Engineer: The target is a DUF4365 domain-containing protein from Bacillales: MQFVTTPGVERLGSRDWNLIITIVTRLYQDNEYFLSFEAKTGNTVVTDGNENHLCTIDKLIFPPYVKVWAIYGDDGNSKYYTFLLPEEY

The starting nanobody, numbered sequentially along its chain, is: QVQLVESGGGLVQAGGSLRLSCAASGFRNPVWRMEWYRQAPGKEREGGRIISGYGHGTRYADSVKGRFTISRDNAKNTVYLQMNSLKPEDTAVYYCNVNVPPKGGYRYRYWGQGTQVTVSA

Analyst: All structures and binding outcomes here are computed predictions rather than measurements.

Engineer: What do you predict N29R with P102E does to target engagement?

Analyst: Probably weaker engagement. In the parent sequence, Asn29 in CDR1 rests against target Tyr72 and Gly73. Pro102 in CDR3 contacts target Thr82 and Leu84, with a backbone hydrogen bond to the threonine. The variant cannot be placed reliably, so its contacts are unknown.

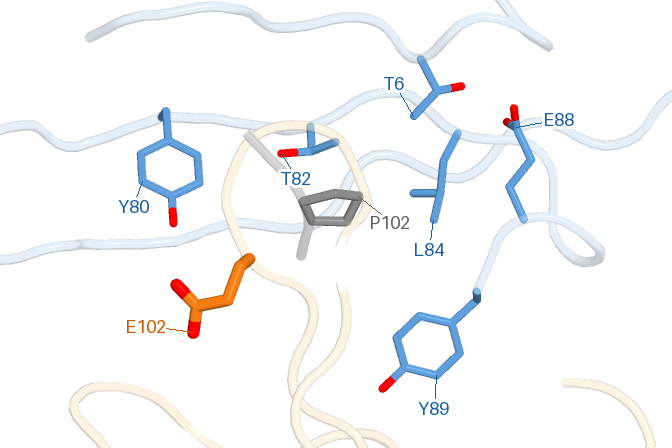
P102E is shown with the old side chain in gray, the new one in orange, and target residues including Thr82 and Leu84 in blue. The close-ups each come from a single predicted structure, whose polar contacts are dashed; the text follows the consensus of the predictions, so the two can differ.

Engineer: How would P102A with R107F change the interaction?

Analyst: It is predicted to strengthen it greatly. In CDR3, Arg107 hydrogen-bonds to the backbone of target Glu88 and Tyr89. Phe107 gives up those bonds but lies against both residues and Leu84, suggesting that this patch suits a nonpolar ring. Ala102 keeps only light contact, and binder Lys103 loses its salt bridge to target Asp75, while binder Asn29 and His56 gain hydrogen bonds to the target backbone. Neither substitution can be credited alone, and both enter the parent sequence.

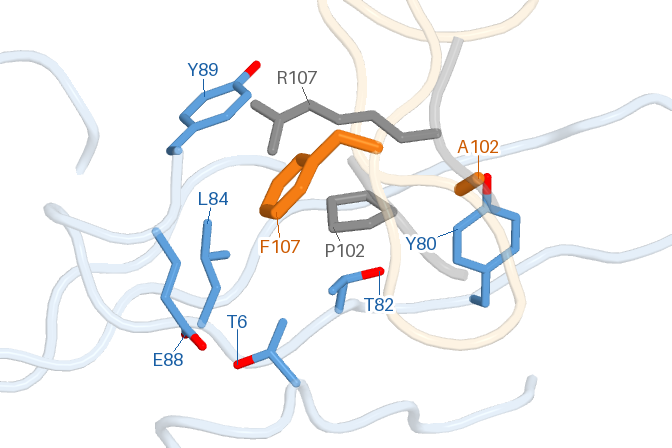
P102A and R107F are shown with target Thr82, Leu84, Glu88 and Tyr89.

Engineer: Briefly, what is the binding consequence of P30E with Y54I?

Analyst: A predicted decline. Pro30 in CDR1 sits against target Tyr33, and Tyr54 in CDR2 grazes target Trp69. Neither replacement holds a steady contact. Charged glutamate may be a poor substitute for a proline ring beside an aromatic side chain.

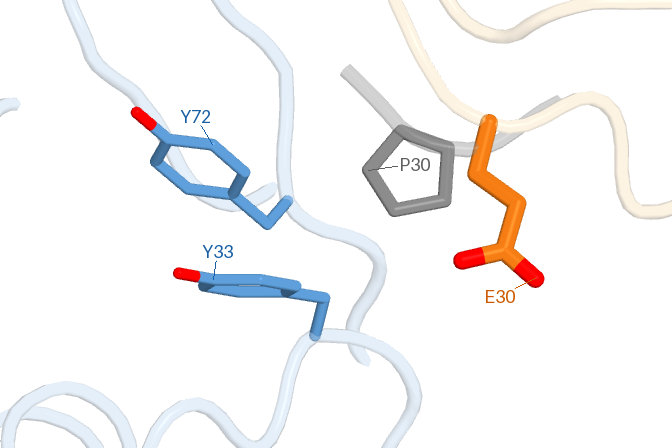
P30E is shown with target Tyr33 and Tyr72.

Engineer: Is G104M with F107Y a help, a hindrance, or neither for binding?

Analyst: A major hindrance, as modelled. Met104 in CDR3 makes fuller contact with target Val4 than glycine does, but Tyr107 loses target Leu84 and Glu88, keeping only Tyr89. The added hydroxyl may fit poorly, or replacing glycine may reshape the loop.

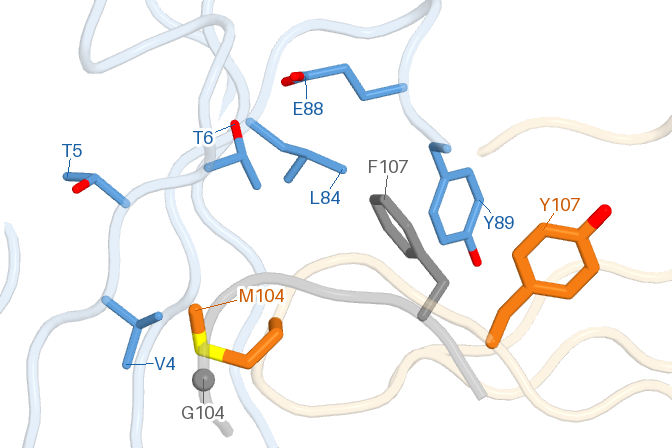
F107Y and G104M are shown with target Val4, Leu84, Glu88 and Tyr89.

Engineer: In which direction does P30V with G105A push binding?

Analyst: Sharply downward, in the prediction. Binder Pro30 normally meets target Tyr33, while Gly105 in CDR3 skims target Val4 through Pro7. There may be little room there even for a methyl group, but no dependable bound arrangement emerges to check this.

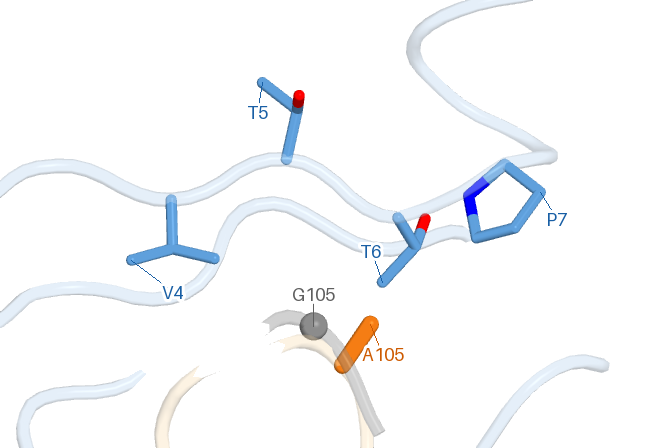
G105A is shown with target Val4, Thr5, Thr6 and Pro7.

Engineer: Predict the consequence of P101E with F107N for engagement.

Analyst: Probably weaker engagement. Pro101 in CDR3 nestles against target Ile71, Thr82 and Tyr89. Glu101 gains a hydrogen bond to that threonine but loses the isoleucine and a backbone hydrogen bond to target Tyr80. Asn107 bonds to the backbone of target Glu88 but loses Leu84. The new polar bonds apparently do not repay the lost nonpolar contact.

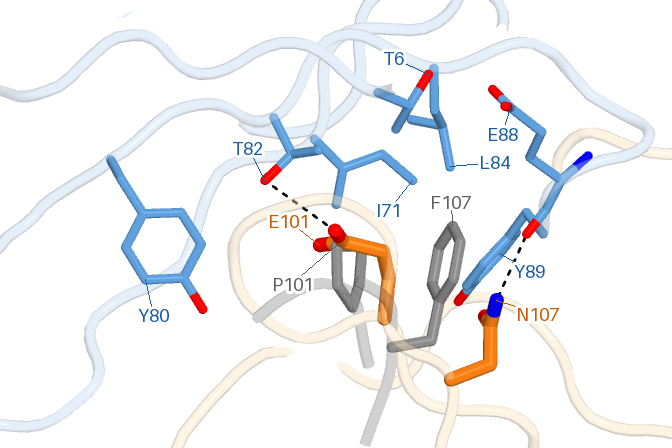
P101E and F107N are shown with target Ile71, Thr82, Leu84, Glu88 and Tyr89.

Engineer: How would P30A with K103Q change the interaction?

Analyst: It is expected to weaken it greatly. Lys103 in CDR3 lies along target Ser78 and Tyr80, hydrogen-bonding to both. Glutamine is shorter and uncharged, and Ala30 lacks the ring that meets target Tyr33. Either could matter, but the modelled complex is too uncertain to tell.

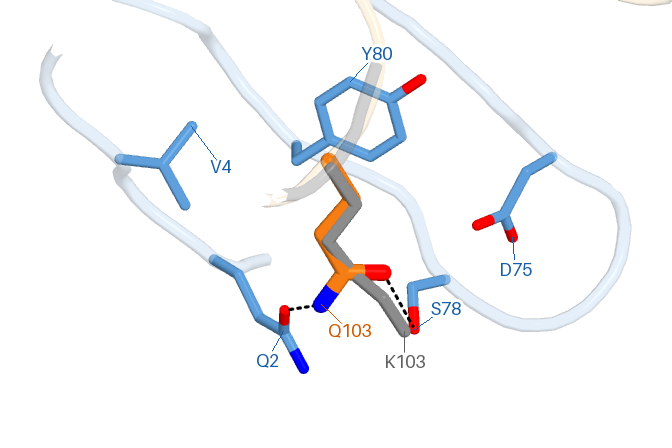
K103Q is shown with target Asp75, Ser78 and Tyr80.

Engineer: Sum up the binding consequence of Y54S with F107Q.

Analyst: A computed decline. Binder position 54 makes only glancing contact before and after. Gln107 loses target Leu84 and merely brushes Glu88 and Tyr89, consistent with a flexible polar side chain covering this patch less well than phenylalanine.

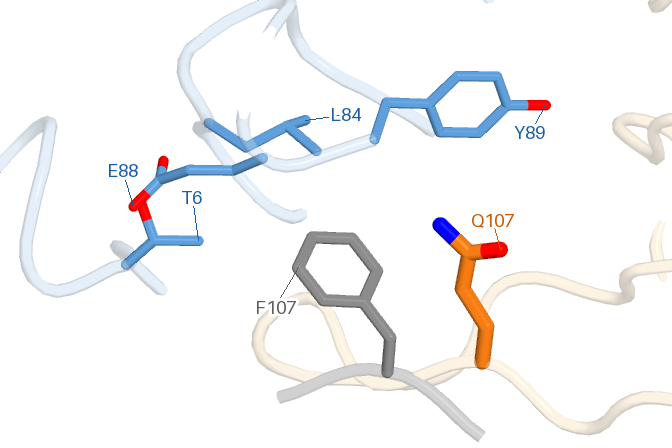
F107Q is shown with target Leu84, Glu88 and Tyr89.

Engineer: What is your verdict on P30F with G104Y: help, hindrance, or neither?

Analyst: A predicted hindrance. Phe30 fails to keep proline's contact with target Tyr33, and Tyr104, like glycine, only grazes target Val4. Both rings add bulk without adding steady contact, so proline's shape may matter more than nonpolar character alone.

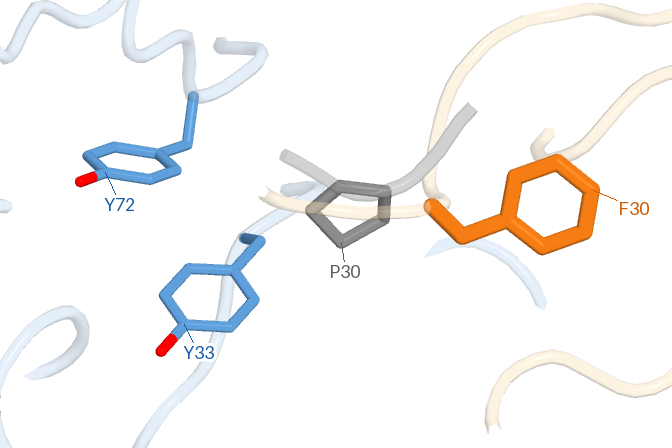
P30F is shown with target Tyr33 and Tyr72.

Engineer: Which way does N99D with A102G push binding?

Analyst: Downward, as modelled. Asn99 in CDR3 makes a backbone hydrogen bond to target Tyr89, which Asp99 hardly reaches. Gly102 keeps alanine's faint contacts with target Tyr80 and Thr82. A negative charge near the target's acidic end may be unfavorable, or glycine may loosen the loop.

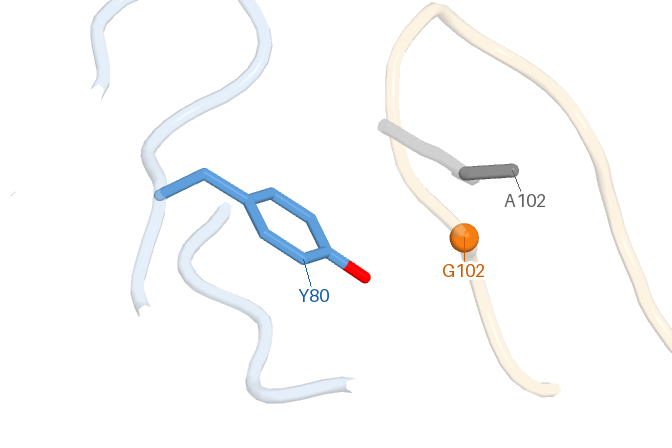
A102G is shown with target Tyr80.

Engineer: What do you predict for engagement with N29K and V100W?

Analyst: Probably much weaker engagement. Binder Asn29 contacts target Tyr72 and Gly73 and hydrogen-bonds to the Asp74 backbone, while Val100 in CDR3 just reaches target Tyr89. The larger replacements may be hard to accommodate, but without a reliable placement the cause stays open.

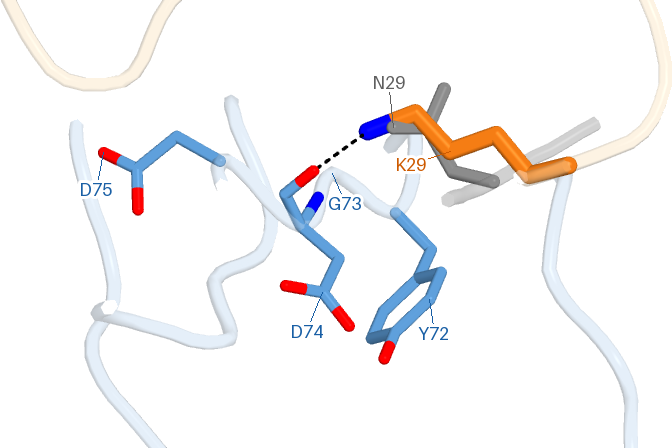
N29K is shown with target Tyr72, Gly73 and Asp74.

Engineer: How would K103R with G104R alter the interaction?

Analyst: It is predicted to weaken it considerably. Arg103 stays against target Ser78 and Tyr80, trading lysine's hydrogen bonds for a salt bridge to Asp75 and contact with Gln2. Arg104 scarcely touches target Val4. These contacts do not explain so large a drop, though losing glycine's backbone freedom might contribute.

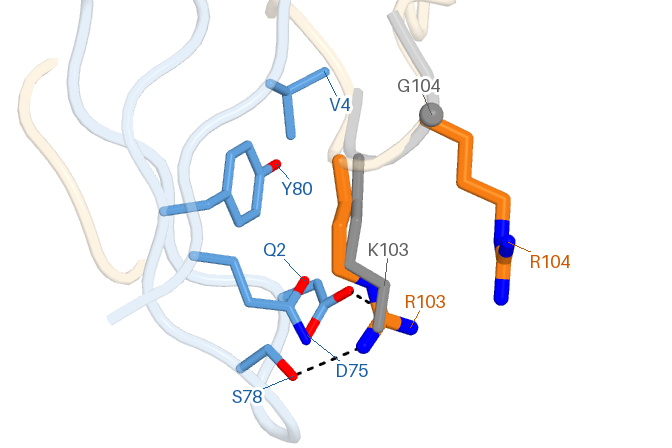
K103R and G104R are shown with target Gln2, Val4, Asp75, Ser78 and Tyr80.

Engineer: In brief, what does R28K with Y54S mean for binding?

Analyst: An expected decline. Arg28 in CDR1 spans target Asp74 and Gly76, whereas Lys28 keeps only the aspartate, perhaps because it lacks arginine's broad, flat tip. Ser54 gives up the light touch on target Trp69, and binder Trp32 loses target Tyr33 and Phe34.

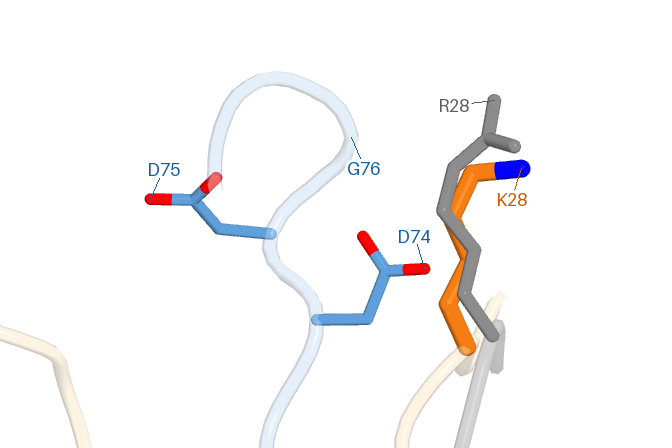
R28K is shown with target Asp74, Asp75 and Gly76.

Engineer: Would you call R28K with F107M a help, a hindrance, or neither?

Analyst: A hindrance to predicted binding. Lys28 now only brushes target Asp74, and Met107 retains target Tyr89 without Leu84 or Glu88. Methionine is nonpolar too, so phenylalanine's shape may matter, although the paired substitution clouds that inference.

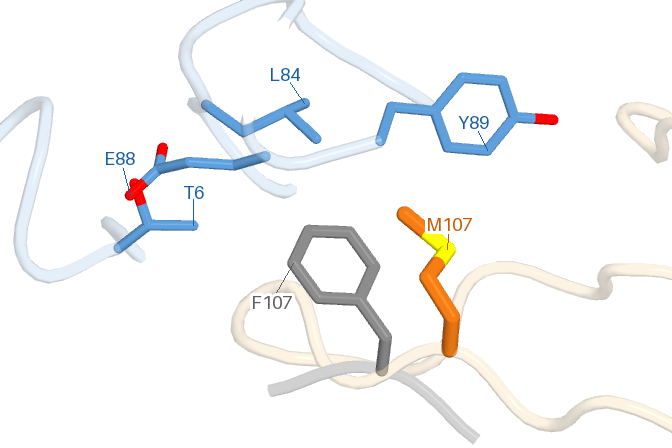
F107M is shown with target Leu84, Glu88 and Tyr89.

Engineer: In which direction does P101L with G105D move binding?

Analyst: Steeply downward, by prediction, with no trustworthy bound structure. Leucine replaces the rigid proline seated against target Ile71, Thr82 and Tyr89, and aspartate adds bulk and charge where glycine skirts target Val4 through Pro7. Either could disturb the shape of CDR3.

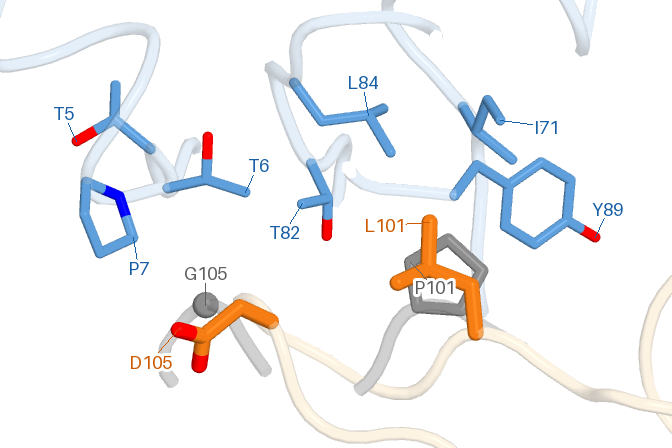
P101L and G105D are shown with target Thr6, Pro7, Ile71, Thr82 and Tyr89.

Engineer: Predict how N29H with Y108E affects engagement.

Analyst: Probably stronger engagement. His29 keeps target Tyr72 and Gly73 and rests against Asp74 in place of asparagine's hydrogen bond, so its compact ring may fit this stretch well. Position 108 in CDR3 has no steady target contact before or after, though an indirect effect is possible. Both substitutions join the parent sequence.

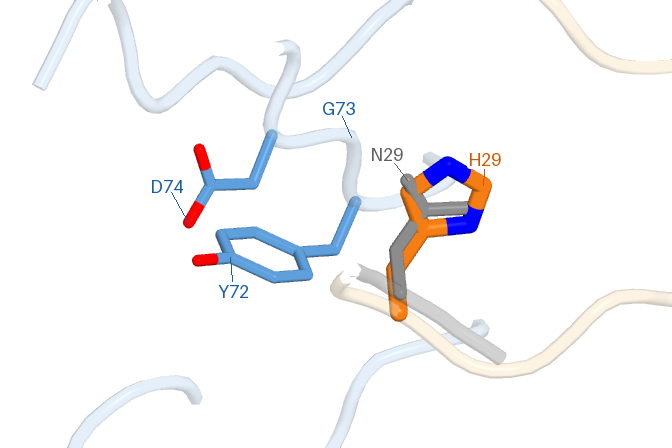
N29H is shown with target Tyr72, Gly73 and Asp74.

Engineer: How would G55R with V100T change the interaction?

Analyst: It is expected to strengthen it. Gly55 in CDR2 only grazes target Gly49. Arg55 lies against target Phe34 and Gly49, forms a salt bridge with Asp48 and hydrogen-bonds to that residue's backbone. Thr100, like valine, hardly meets target Tyr89, and binder Pro101 loses its backbone bond to target Tyr80. Arginine's reach and charge offer a plausible explanation, but its effect is not isolated. Both substitutions are carried forward.

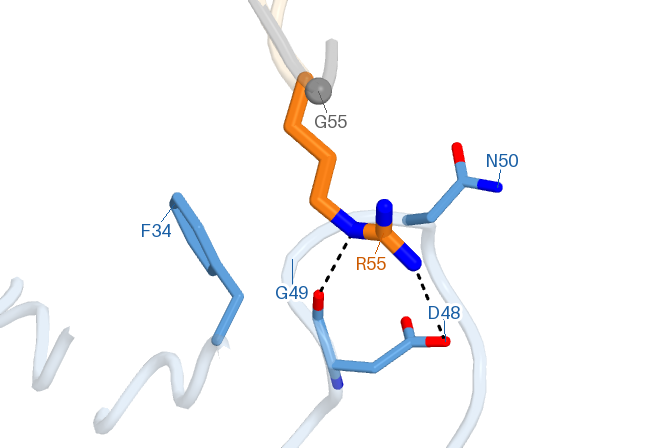
G55R is shown with target Phe34, Asp48 and Gly49.

Engineer: Which design is best overall?

Analyst: The one carrying N29H, G55R, V100T, P102A, R107F and Y108E. It is predicted to bind far better than the start, with a confidently modelled interface: QVQLVESGGGLVQAGGSLRLSCAASGFRHPVWRMEWYRQAPGKEREGGRIISGYRHGTRYADSVKGRFTISRDNAKNTVYLQMNSLKPEDTAVYYCNVNTPAKGGYFERYWGQGTQVTVSA

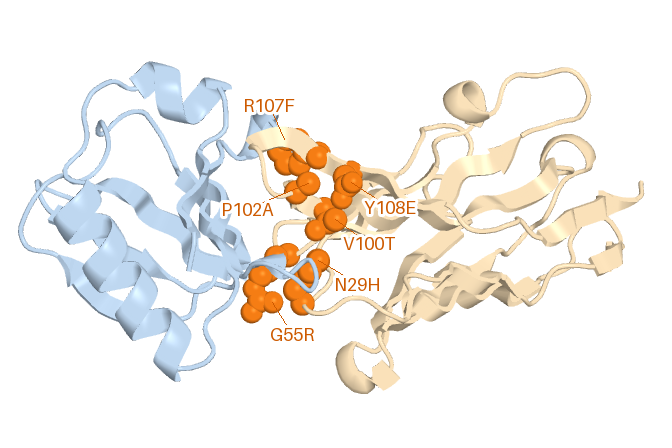
The whole final complex is shown with the target in pale blue, the binder in pale orange, and side chains that differ from the start as orange spheres.

Engineer: What does this target want from a binder?

Analyst: Substitutions come in pairs here, so single-position preferences are inferences. In CDR3, the predictions favor nonpolar rings: Phe107 against target Leu84, Glu88 and Tyr89, and Pro101 against target Ile71, Thr82 and Tyr89. Binder Arg33 and Asn99 also hydrogen-bond to that tyrosine, while the long, positive Lys103 reaches target Asp75, Ser78 and Tyr80.

In CDR1, they favor Arg28 and a compact His29 along target Tyr72 to Gly76, with the rings of Pro30 and Trp32 at the target's Tyr33 and Phe34 patch. In CDR2, they favor a positive Arg55 beside target Asp48, with His56 against target Trp69.

They argue against replacing binder Pro30 or Pro101, adding side chains at Gly104 or Gly105, placing long basic residues at 29, or exchanging Phe107 for something more polar or flexible. An extra hydrogen bond or salt bridge does not by itself ensure better predicted binding.